User: The target is an ArsC family protein from unclassified Bacteriovorax.

Target sequence: MEYIIWGVGNDDQIGKLIDILNEFEIEVEFRDFRDHPPEFEDLQKWGEFEGEEFPINLRSTFFKKNKKNYDKLNTAKKAEWLARNYHVISRPIIEDGNGEVLSIGGRPERLLKTVFNLNLRDLDF

Starting antibody Fv, numbered sequentially along each chain: VH: DVQLQQSGAELVRPGASVKLSCKASGYTFKFFTMHWVKQTPVHGLEWIGAIGIFLGKAAYSQKFKGKATKTADKSSSTAYMELRSLTSEDSAVYYCTIKNWRYNSLAYWGQGTLVTVSS VL: DIVMTQSPKSMSMSVGERVTLSCKASENVRKRLSWYQQKPEQSPKLLIYGASRRLTGVPDRFTGSGSATDFTLTLSSVQAEDLADYYCGQHSNRLVTFGAGTKLELK

Here is the predicted structure of the unmutated complex.
């Protein structure tokens, strides 16, 4: 089964995750928000997975600075704003080959264990 | 930034074996997969297989099963490929190459190792 | 196994001409197709990934297009430094398969 991982292509943690998965013969398609701007439907699906309207990393300093202006936007404009300001989207987002969301956020070691059932205790990080 | 350094040219006799090496440097993580590619004028680029440098897990093209064996040394970030029972058909340039995870494409290439099989 | 078929086998061109290279896959590879350039005495060099995306530093005269099974690489105006062998490669199902290549020569 091929997995889809969404994120930003300069994120070394995502690169680490993908390289490890490749060694376990787990095929991944990487989708960079810069090349594949998420559609409204994607953002809504991810938000629903987290019990939120959209998948925002609330710890983002950039989002905190813009929260008042963001909160004034209607739903369609919020999605447009997020597509332009993709750095505030919670990441990585992991989907199965059918587009079902498996996980949002988290560090490589946790994701390998919880999403992929891989125990990395013996690997040299 | 990533550099792949391959072992030197080999002149070998039919029936012998040869072991090629490829060392990676400048890669941020210790987890990468080394791919091997054969090149001849007749066939162009042919993918031989791949090996994960840390786990040592290998995959082979059907054409090269039984011809090539790949191993890895994670402590030195070096991959090896042994070609056995050499014939003139094995005379080629052999490349090692690594995918860049962002492009999902073979982005980093070694300089190539010429193997010449002659009697 | 997926078979990649490139055409033409070779092509002679004058500087400034438009060139189109074809690559066809035996089954659907989505956009998991890359184009490589190899100049004499050099290692292959990645030009295009994801069927249509240029690496940084690749001139915009190179345009990749296509999806599924039919892919093209177009040079809008061939330059002398573009004389090389061109290979397509697919990377579906962890396996890699190359086309046989197209040689681009100057008249």

Expert: All structures and binding outcomes here are predictions, with no experimental measurements behind them.

User: The first candidate changes VH Phe31 to Tyr, VL Arg53 to Ile and VL Arg94 to Tyr. The old residues contact the target's Asp19/Ile20/Leu123, Asp35 and Glu25/Glu27, respectively. What happens?

Expert: Predicted binding is about the same, so the parent sequence stays. VH Tyr31 packs against target Lys16, Ile20 and Phe125. Both arginine salt bridges disappear, but a new one between VH Lys74 and target Asp124 may compensate.

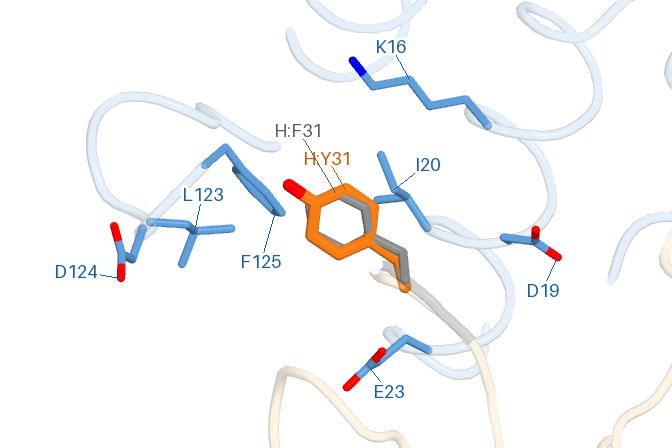
VH Phe31 to Tyr near target Lys16, Ile20 and Phe125, with the old side chain gray, the new orange and the target blue. These views use one predicted model apiece and draw its polar contacts as dashes; the text counts only contacts that most of the models share.

User: What about VH Phe31 to Lys, Leu55 to Arg and Arg102 to Thr? Leu55 contacts target Glu23 and Phe24, and Arg102 hydrogen-bonds to target Gly9.

Expert: This is a far poorer predicted binder, with no reliable pose. Charging two hydrophobic positions may hurt, but the changes cannot be separated.

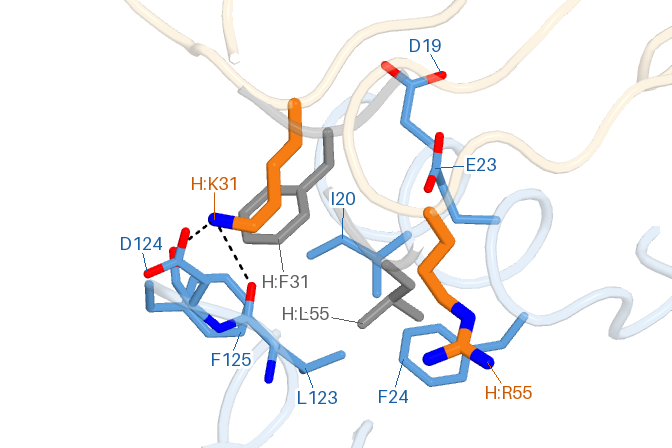
VH Phe31 to Lys and Leu55 to Arg near target Ile20, Glu23 and Phe24.

User: And VH Phe31 to Pro, VH Lys57 to Glu and VL Ser92 to Asn? Lys57 rests against target Glu25, while Ser92 grazes target Glu27.

Expert: Again a far poorer predicted binder, and its placement is uncertain. Losing an aromatic ring and adding negative charge near Glu25 are both plausible causes.

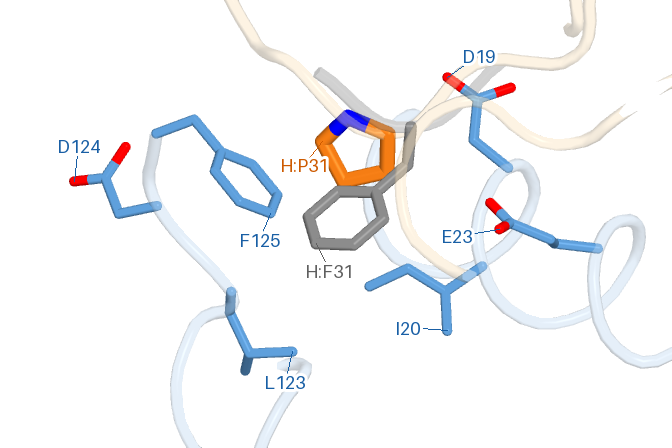
VH Phe31 to Pro near target Asp19, Ile20 and Leu123.

User: Next come VH Ile53 to Glu, VL Arg30 to Lys and VL Arg94 to Asn. The originals bond to target Glu23, Glu2 and Glu25/Glu27, respectively.

Expert: The candidate is a comparable predicted binder and is not kept. VH Glu53 loses the backbone bond, VL Lys30 preserves the salt bridge, and VL Asn94 bonds to target Asn22's backbone instead. The lost bonds seem replaceable.

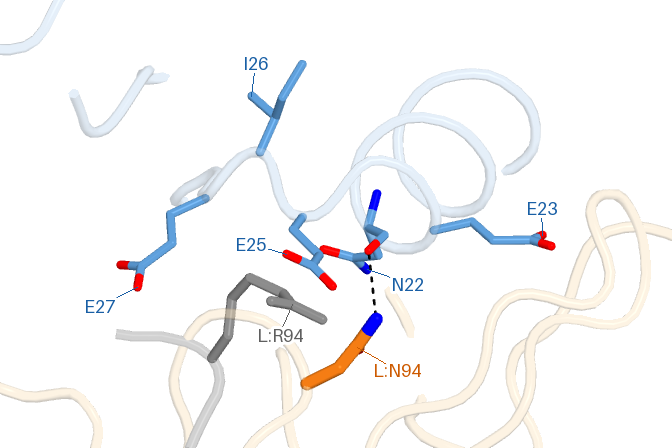
VL Arg94 to Asn near target Asn22, Glu25 and Glu27.

User: VH Phe54 hydrogen-bonds through its backbone to target Glu23. What does Phe54 to Leu do?

Expert: It leaves predicted binding essentially level, and the parent sequence stands. Leucine keeps that bond and packs against target Leu123, so the ring appears dispensable here.

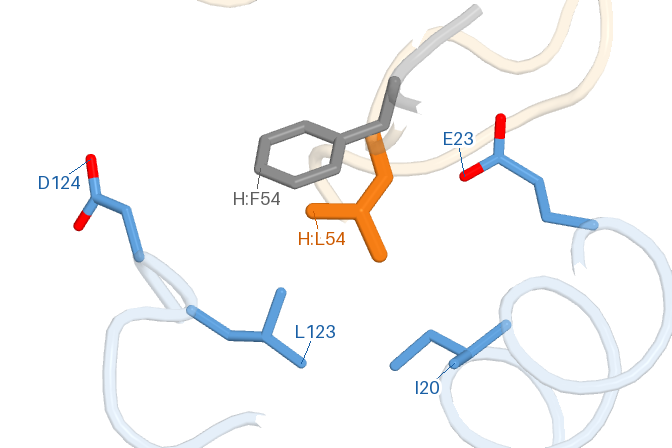
VH Phe54 to Leu near target Glu23 and Leu123.

User: How about VH Thr33 to Ile? The threonine only brushes target Asn22 and Glu23.

Expert: That gives a better predicted binder, which becomes the parent sequence. The pose shifts and Ile33 packs against target Glu23 and Phe125, while VH Phe31 and Phe54 reach target Leu120. Added hydrophobic contact apparently outweighs three lost backbone bonds to Glu23.

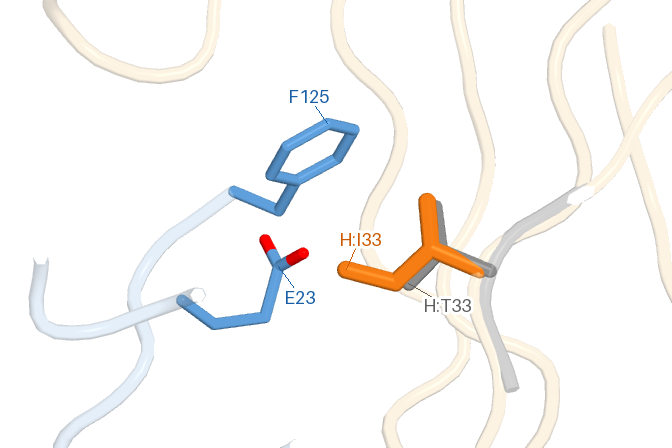
VH Thr33 to Ile near target Glu23 and Phe125, with the old binder overlaid on the new pose.

User: Now VH Ile33 to Ala, Ala59 to Val and Asn104 to Gly? Ile33 and Ala59 both touch target Phe125, and Asn104 touches target Asn22.

Expert: A poorer predicted binder results. In a shifted pose, Ala33's backbone bonds to target Asp19, while Val59 and Gly104 make no lasting contact. The lost packing probably matters, though no change is isolated.

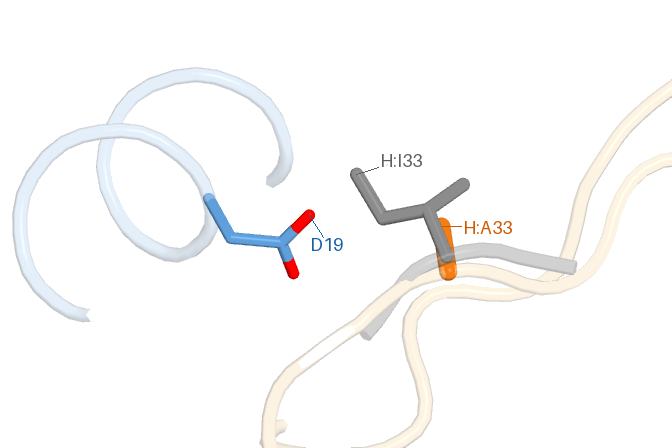
VH Ile33 to Ala near target Asp19, with the old binder overlaid.

User: Consider VH Tyr27 to Trp, VH Lys57 to Arg and VL Arg94 to Thr. These currently contact target Asp19, Phe125 and Glu23/Leu123/Asp124/Phe125, respectively.

Expert: This too is a poorer predicted binder. The pose moves and VH Arg57 pairs with target Glu25, but VH Trp27 loses the Asp19 hydrogen bond and VL Thr94 merely skims target Asn22. The losses likely exceed the gain.

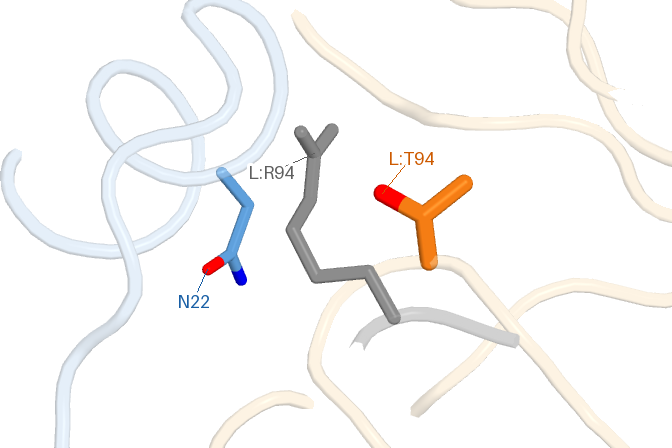
VL Arg94 to Thr near target Asn22, with the old binder overlaid.

User: What of VH Arg102 to Gly? Arginine packs against target Phe30 and pairs with Asp32, though it lies near the positive Arg34.

Expert: The change makes a poorer predicted binder. Glycine hardly reaches Phe30, and the pose shifts. Relieving the repulsion apparently cannot repay the lost packing and salt bridge.

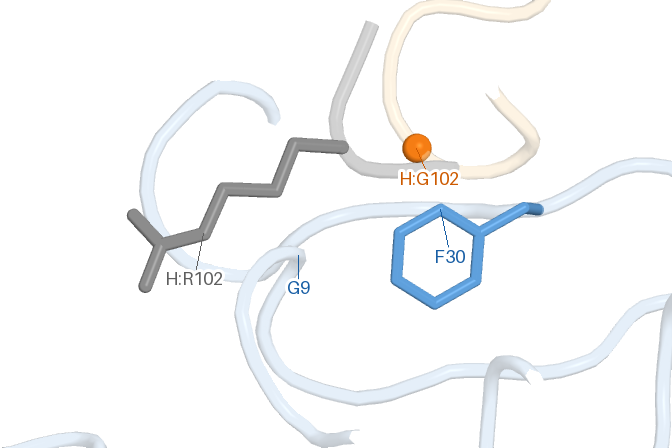
VH Arg102 to Gly near target Gly9 and Phe30, with the old binder overlaid.

User: And VH Thr28 to Pro, where threonine hydrogen-bonds to target Asp12?

Expert: It is a better predicted binder and is carried forward. Proline packs against Asp12, and VH Leu55 gains target Arg121 and Phe125, although VL Arg94 loses its Glu23 salt bridge. Proline may stiffen the loop; the contacts alone give no clear explanation.

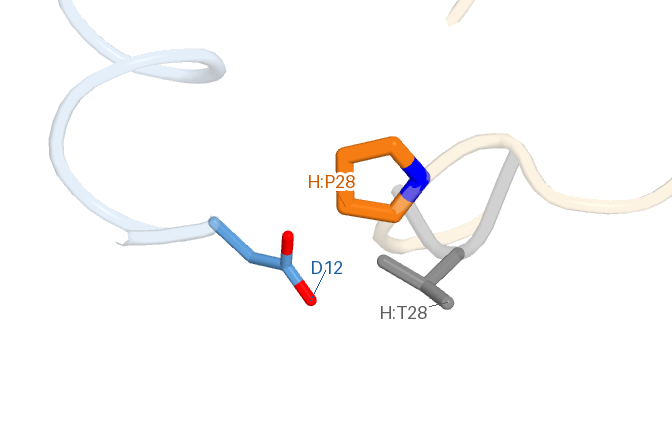
VH Thr28 to Pro beside target Asp12.

User: Take VH Phe29 to His, VH Phe31 to Tyr and VL Arg94 to Tyr. They presently touch target Lys16, Ile20/Leu120/Leu123 and Glu25/Asp124, respectively.

Expert: Together they make a better predicted binder, the new parent sequence. The pose shifts, with VH His29 and Tyr31 against target Lys16 and Asp19, and His29 hydrogen-bonding to Asp19. VL Tyr94 bonds to target Glu23's backbone. Polar rings plausibly suit this charged surface, but both tyrosines appeared earlier without net gain, so credit remains uncertain.

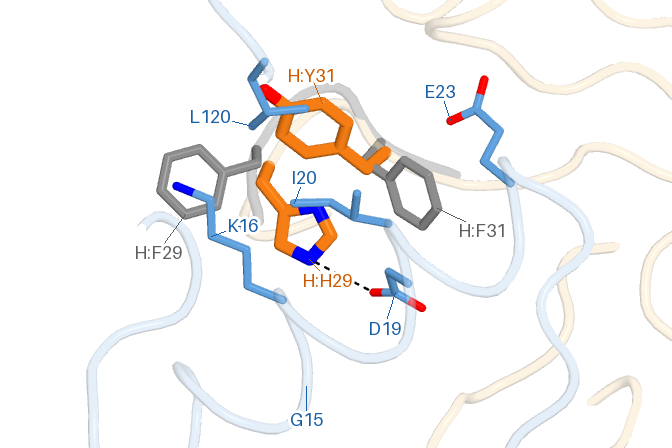
VH Phe29 to His and Phe31 to Tyr near target Lys16, Asp19 and Ile20, with the old binder overlaid.

User: What does VH Phe54 to Leu do in this background? Phe54's backbone again bonds to target Glu23.

Expert: This time the candidate is a poorer predicted binder. Leucine keeps the bond, but VH Tyr31 loses packing on target Asp19 and VL Asn93 loses its bonds to target Glu27. The ring may help support this particular pose.

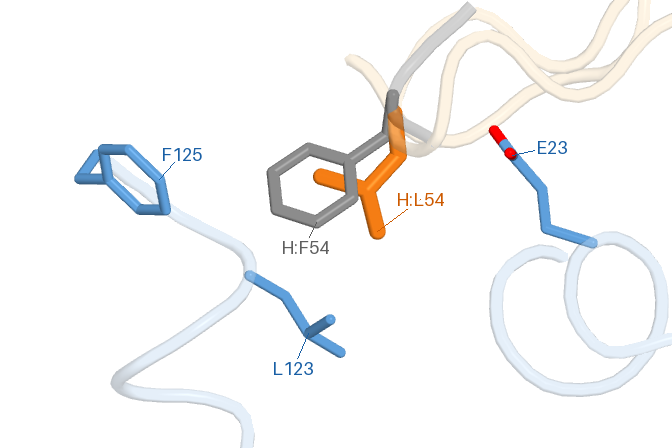
VH Phe54 to Leu near target Glu23 and Leu123.

User: How does VH Gly52 to Asn fare? Glycine makes only glancing contact with target Glu23.

Expert: It is a far poorer predicted binder. Asn52 hydrogen-bonds to Glu23, but VH Ile53 and Leu55 lose their backbone bonds to it. A side chain here probably crowds the loop cradling that glutamate.

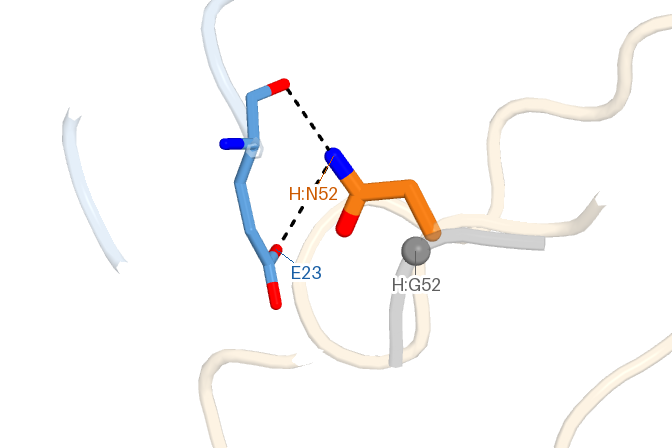
VH Gly52 to Asn beside target Glu23.

User: And VH Trp101 to Gln? Tryptophan lies against target Gly9, Ile14, Gly15, Ile18 and Phe30.

Expert: Glutamine yields a poorer predicted binder. It bonds to target Asp19 but retains only Ile18 from that patch, which likely needs a broad hydrophobic ring.

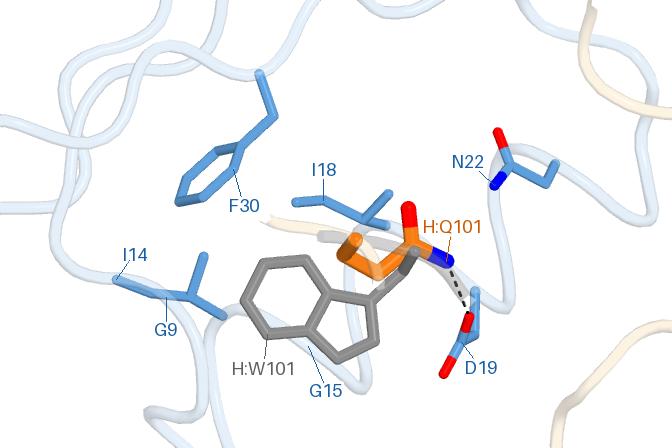
VH Trp101 to Gln near target Ile14, Ile18, Asp19 and Phe30.

User: What about VH Arg102 to Tyr, VL Arg53 to Tyr and VL Asn93 to Pro? The originals contact target Gly9/Phe30/Asp32, Asp35 and Asn22/Ile26/Glu27, respectively.

Expert: The combination is a better predicted binder and becomes the parent sequence. VH Tyr102 keeps the packing and hydrogen-bonds to target Asp32 and Asp35, without repelling Arg34. VL Tyr53 bonds to Asp35's backbone, and VL Pro93 trades hydrogen bonds for packing on Asn22 and Glu27. Neutral rings seem to suit this mixed-charge region, though the credit cannot be divided.

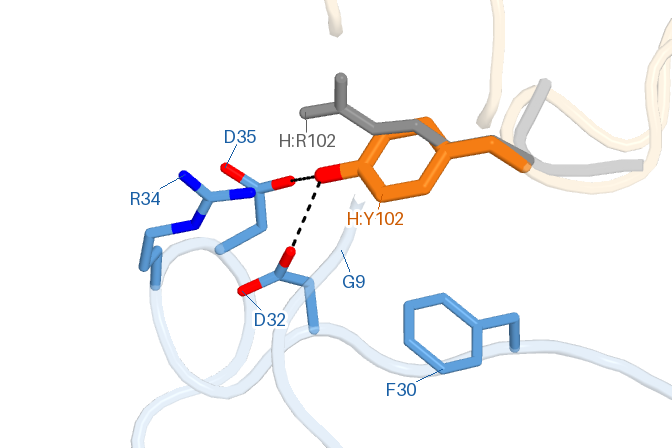
VH Arg102 to Tyr near target Phe30, Asp32, Arg34 and Asp35.

User: VH Leu55 packs against target Glu23 and Phe24. What does Leu55 to Trp bring?

Expert: An equivalent predicted binder, so leucine stays. Tryptophan also reaches target Ile20, Leu120 and Leu123, but the backbone bonds from VH positions 32 and 55 to Glu23 vanish, perhaps cancelling the gain.

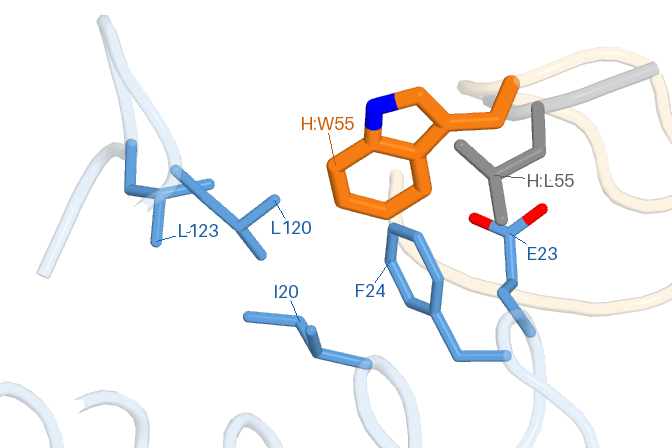
VH Leu55 to Trp near target Ile20, Phe24, Leu120 and Leu123.

User: And VH Ile53 to Phe, VH Tyr102 to Glu and VL Arg30 to Lys? These now bond to target Glu23, Asp32/Asp35 and Glu2, respectively.

Expert: That is a poorer predicted binder. VL Lys30 keeps its salt bridge, but VH Phe53 loses the backbone bond. VH Glu102 pairs with target Arg34 yet loses Phe30 and sits near the negative Asp32, a plausible contributor.

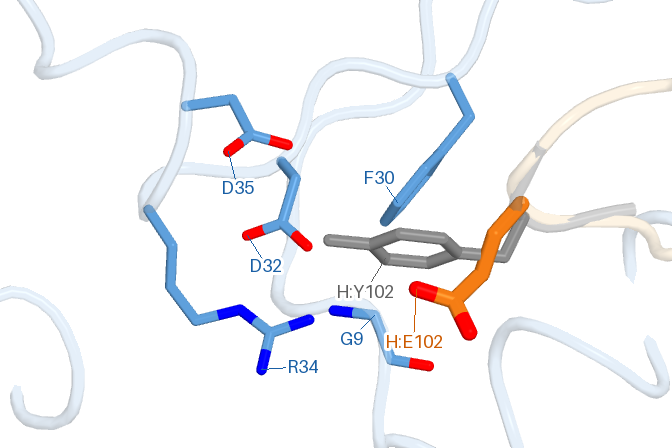
VH Tyr102 to Glu near target Phe30, Asp32 and Arg34.

User: Which sequence is best overall, and what does this target want?

Expert: The best, a far better predicted binder than the start, carries VH Pro28, His29, Tyr31, Ile33 and Tyr102 with VL Tyr53, Pro93 and Tyr94: VH: DVQLQQSGAELVRPGASVKLSCKASGYPHKYFIMHWVKQTPVHGLEWIGAIGIFLGKAAYSQKFKGKATKTADKSSSTAYMELRSLTSEDSAVYYCTIKNWYYNSLAYWGQGTLVTVSS VL: DIVMTQSPKSMSMSVGERVTLSCKASENVRKRLSWYQQKPEQSPKLLIYGASYRLTGVPDRFTGSGSATDFTLTLSSVQAEDLADYYCGQHSPYLVTFGAGTKLELK

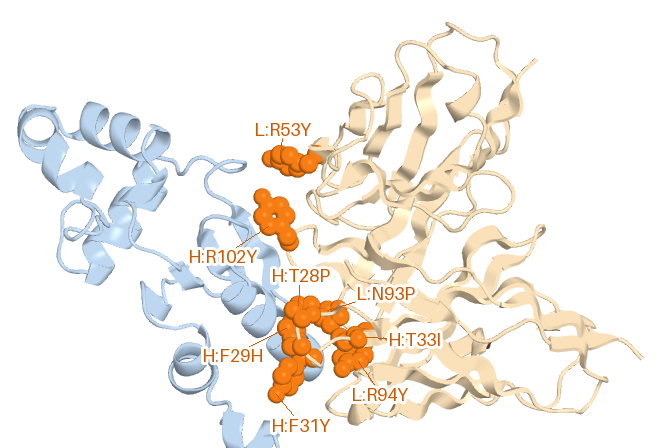
The final complex, with the target pale blue, the binder pale orange and changed side chains as orange spheres.

The predictions favor tryptophan at VH 101 over the target's Ile14/Ile18/Phe30 patch, and a neutral, hydrogen-bonding ring at VH 102 by target Asp32. Polar aromatics at VH 27, 29 and 31 suit target Lys16 and Asp19, with proline at VH 28. Target Glu23 is held by the backbone of VH 32 and 53 to 55, with VH Ile33 and VL Tyr94 packed alongside. Positive side chains at VL 30, VL 32 and VH 57 meet target Glu2, Glu27 and Glu25.

The predictions disfavor adding a side chain at VH 52, shrinking VH 101 or 102, and replacing VH Phe54 with leucine in the later pose. Lysine or proline at VH 31 also looks risky, though each appears only alongside other changes.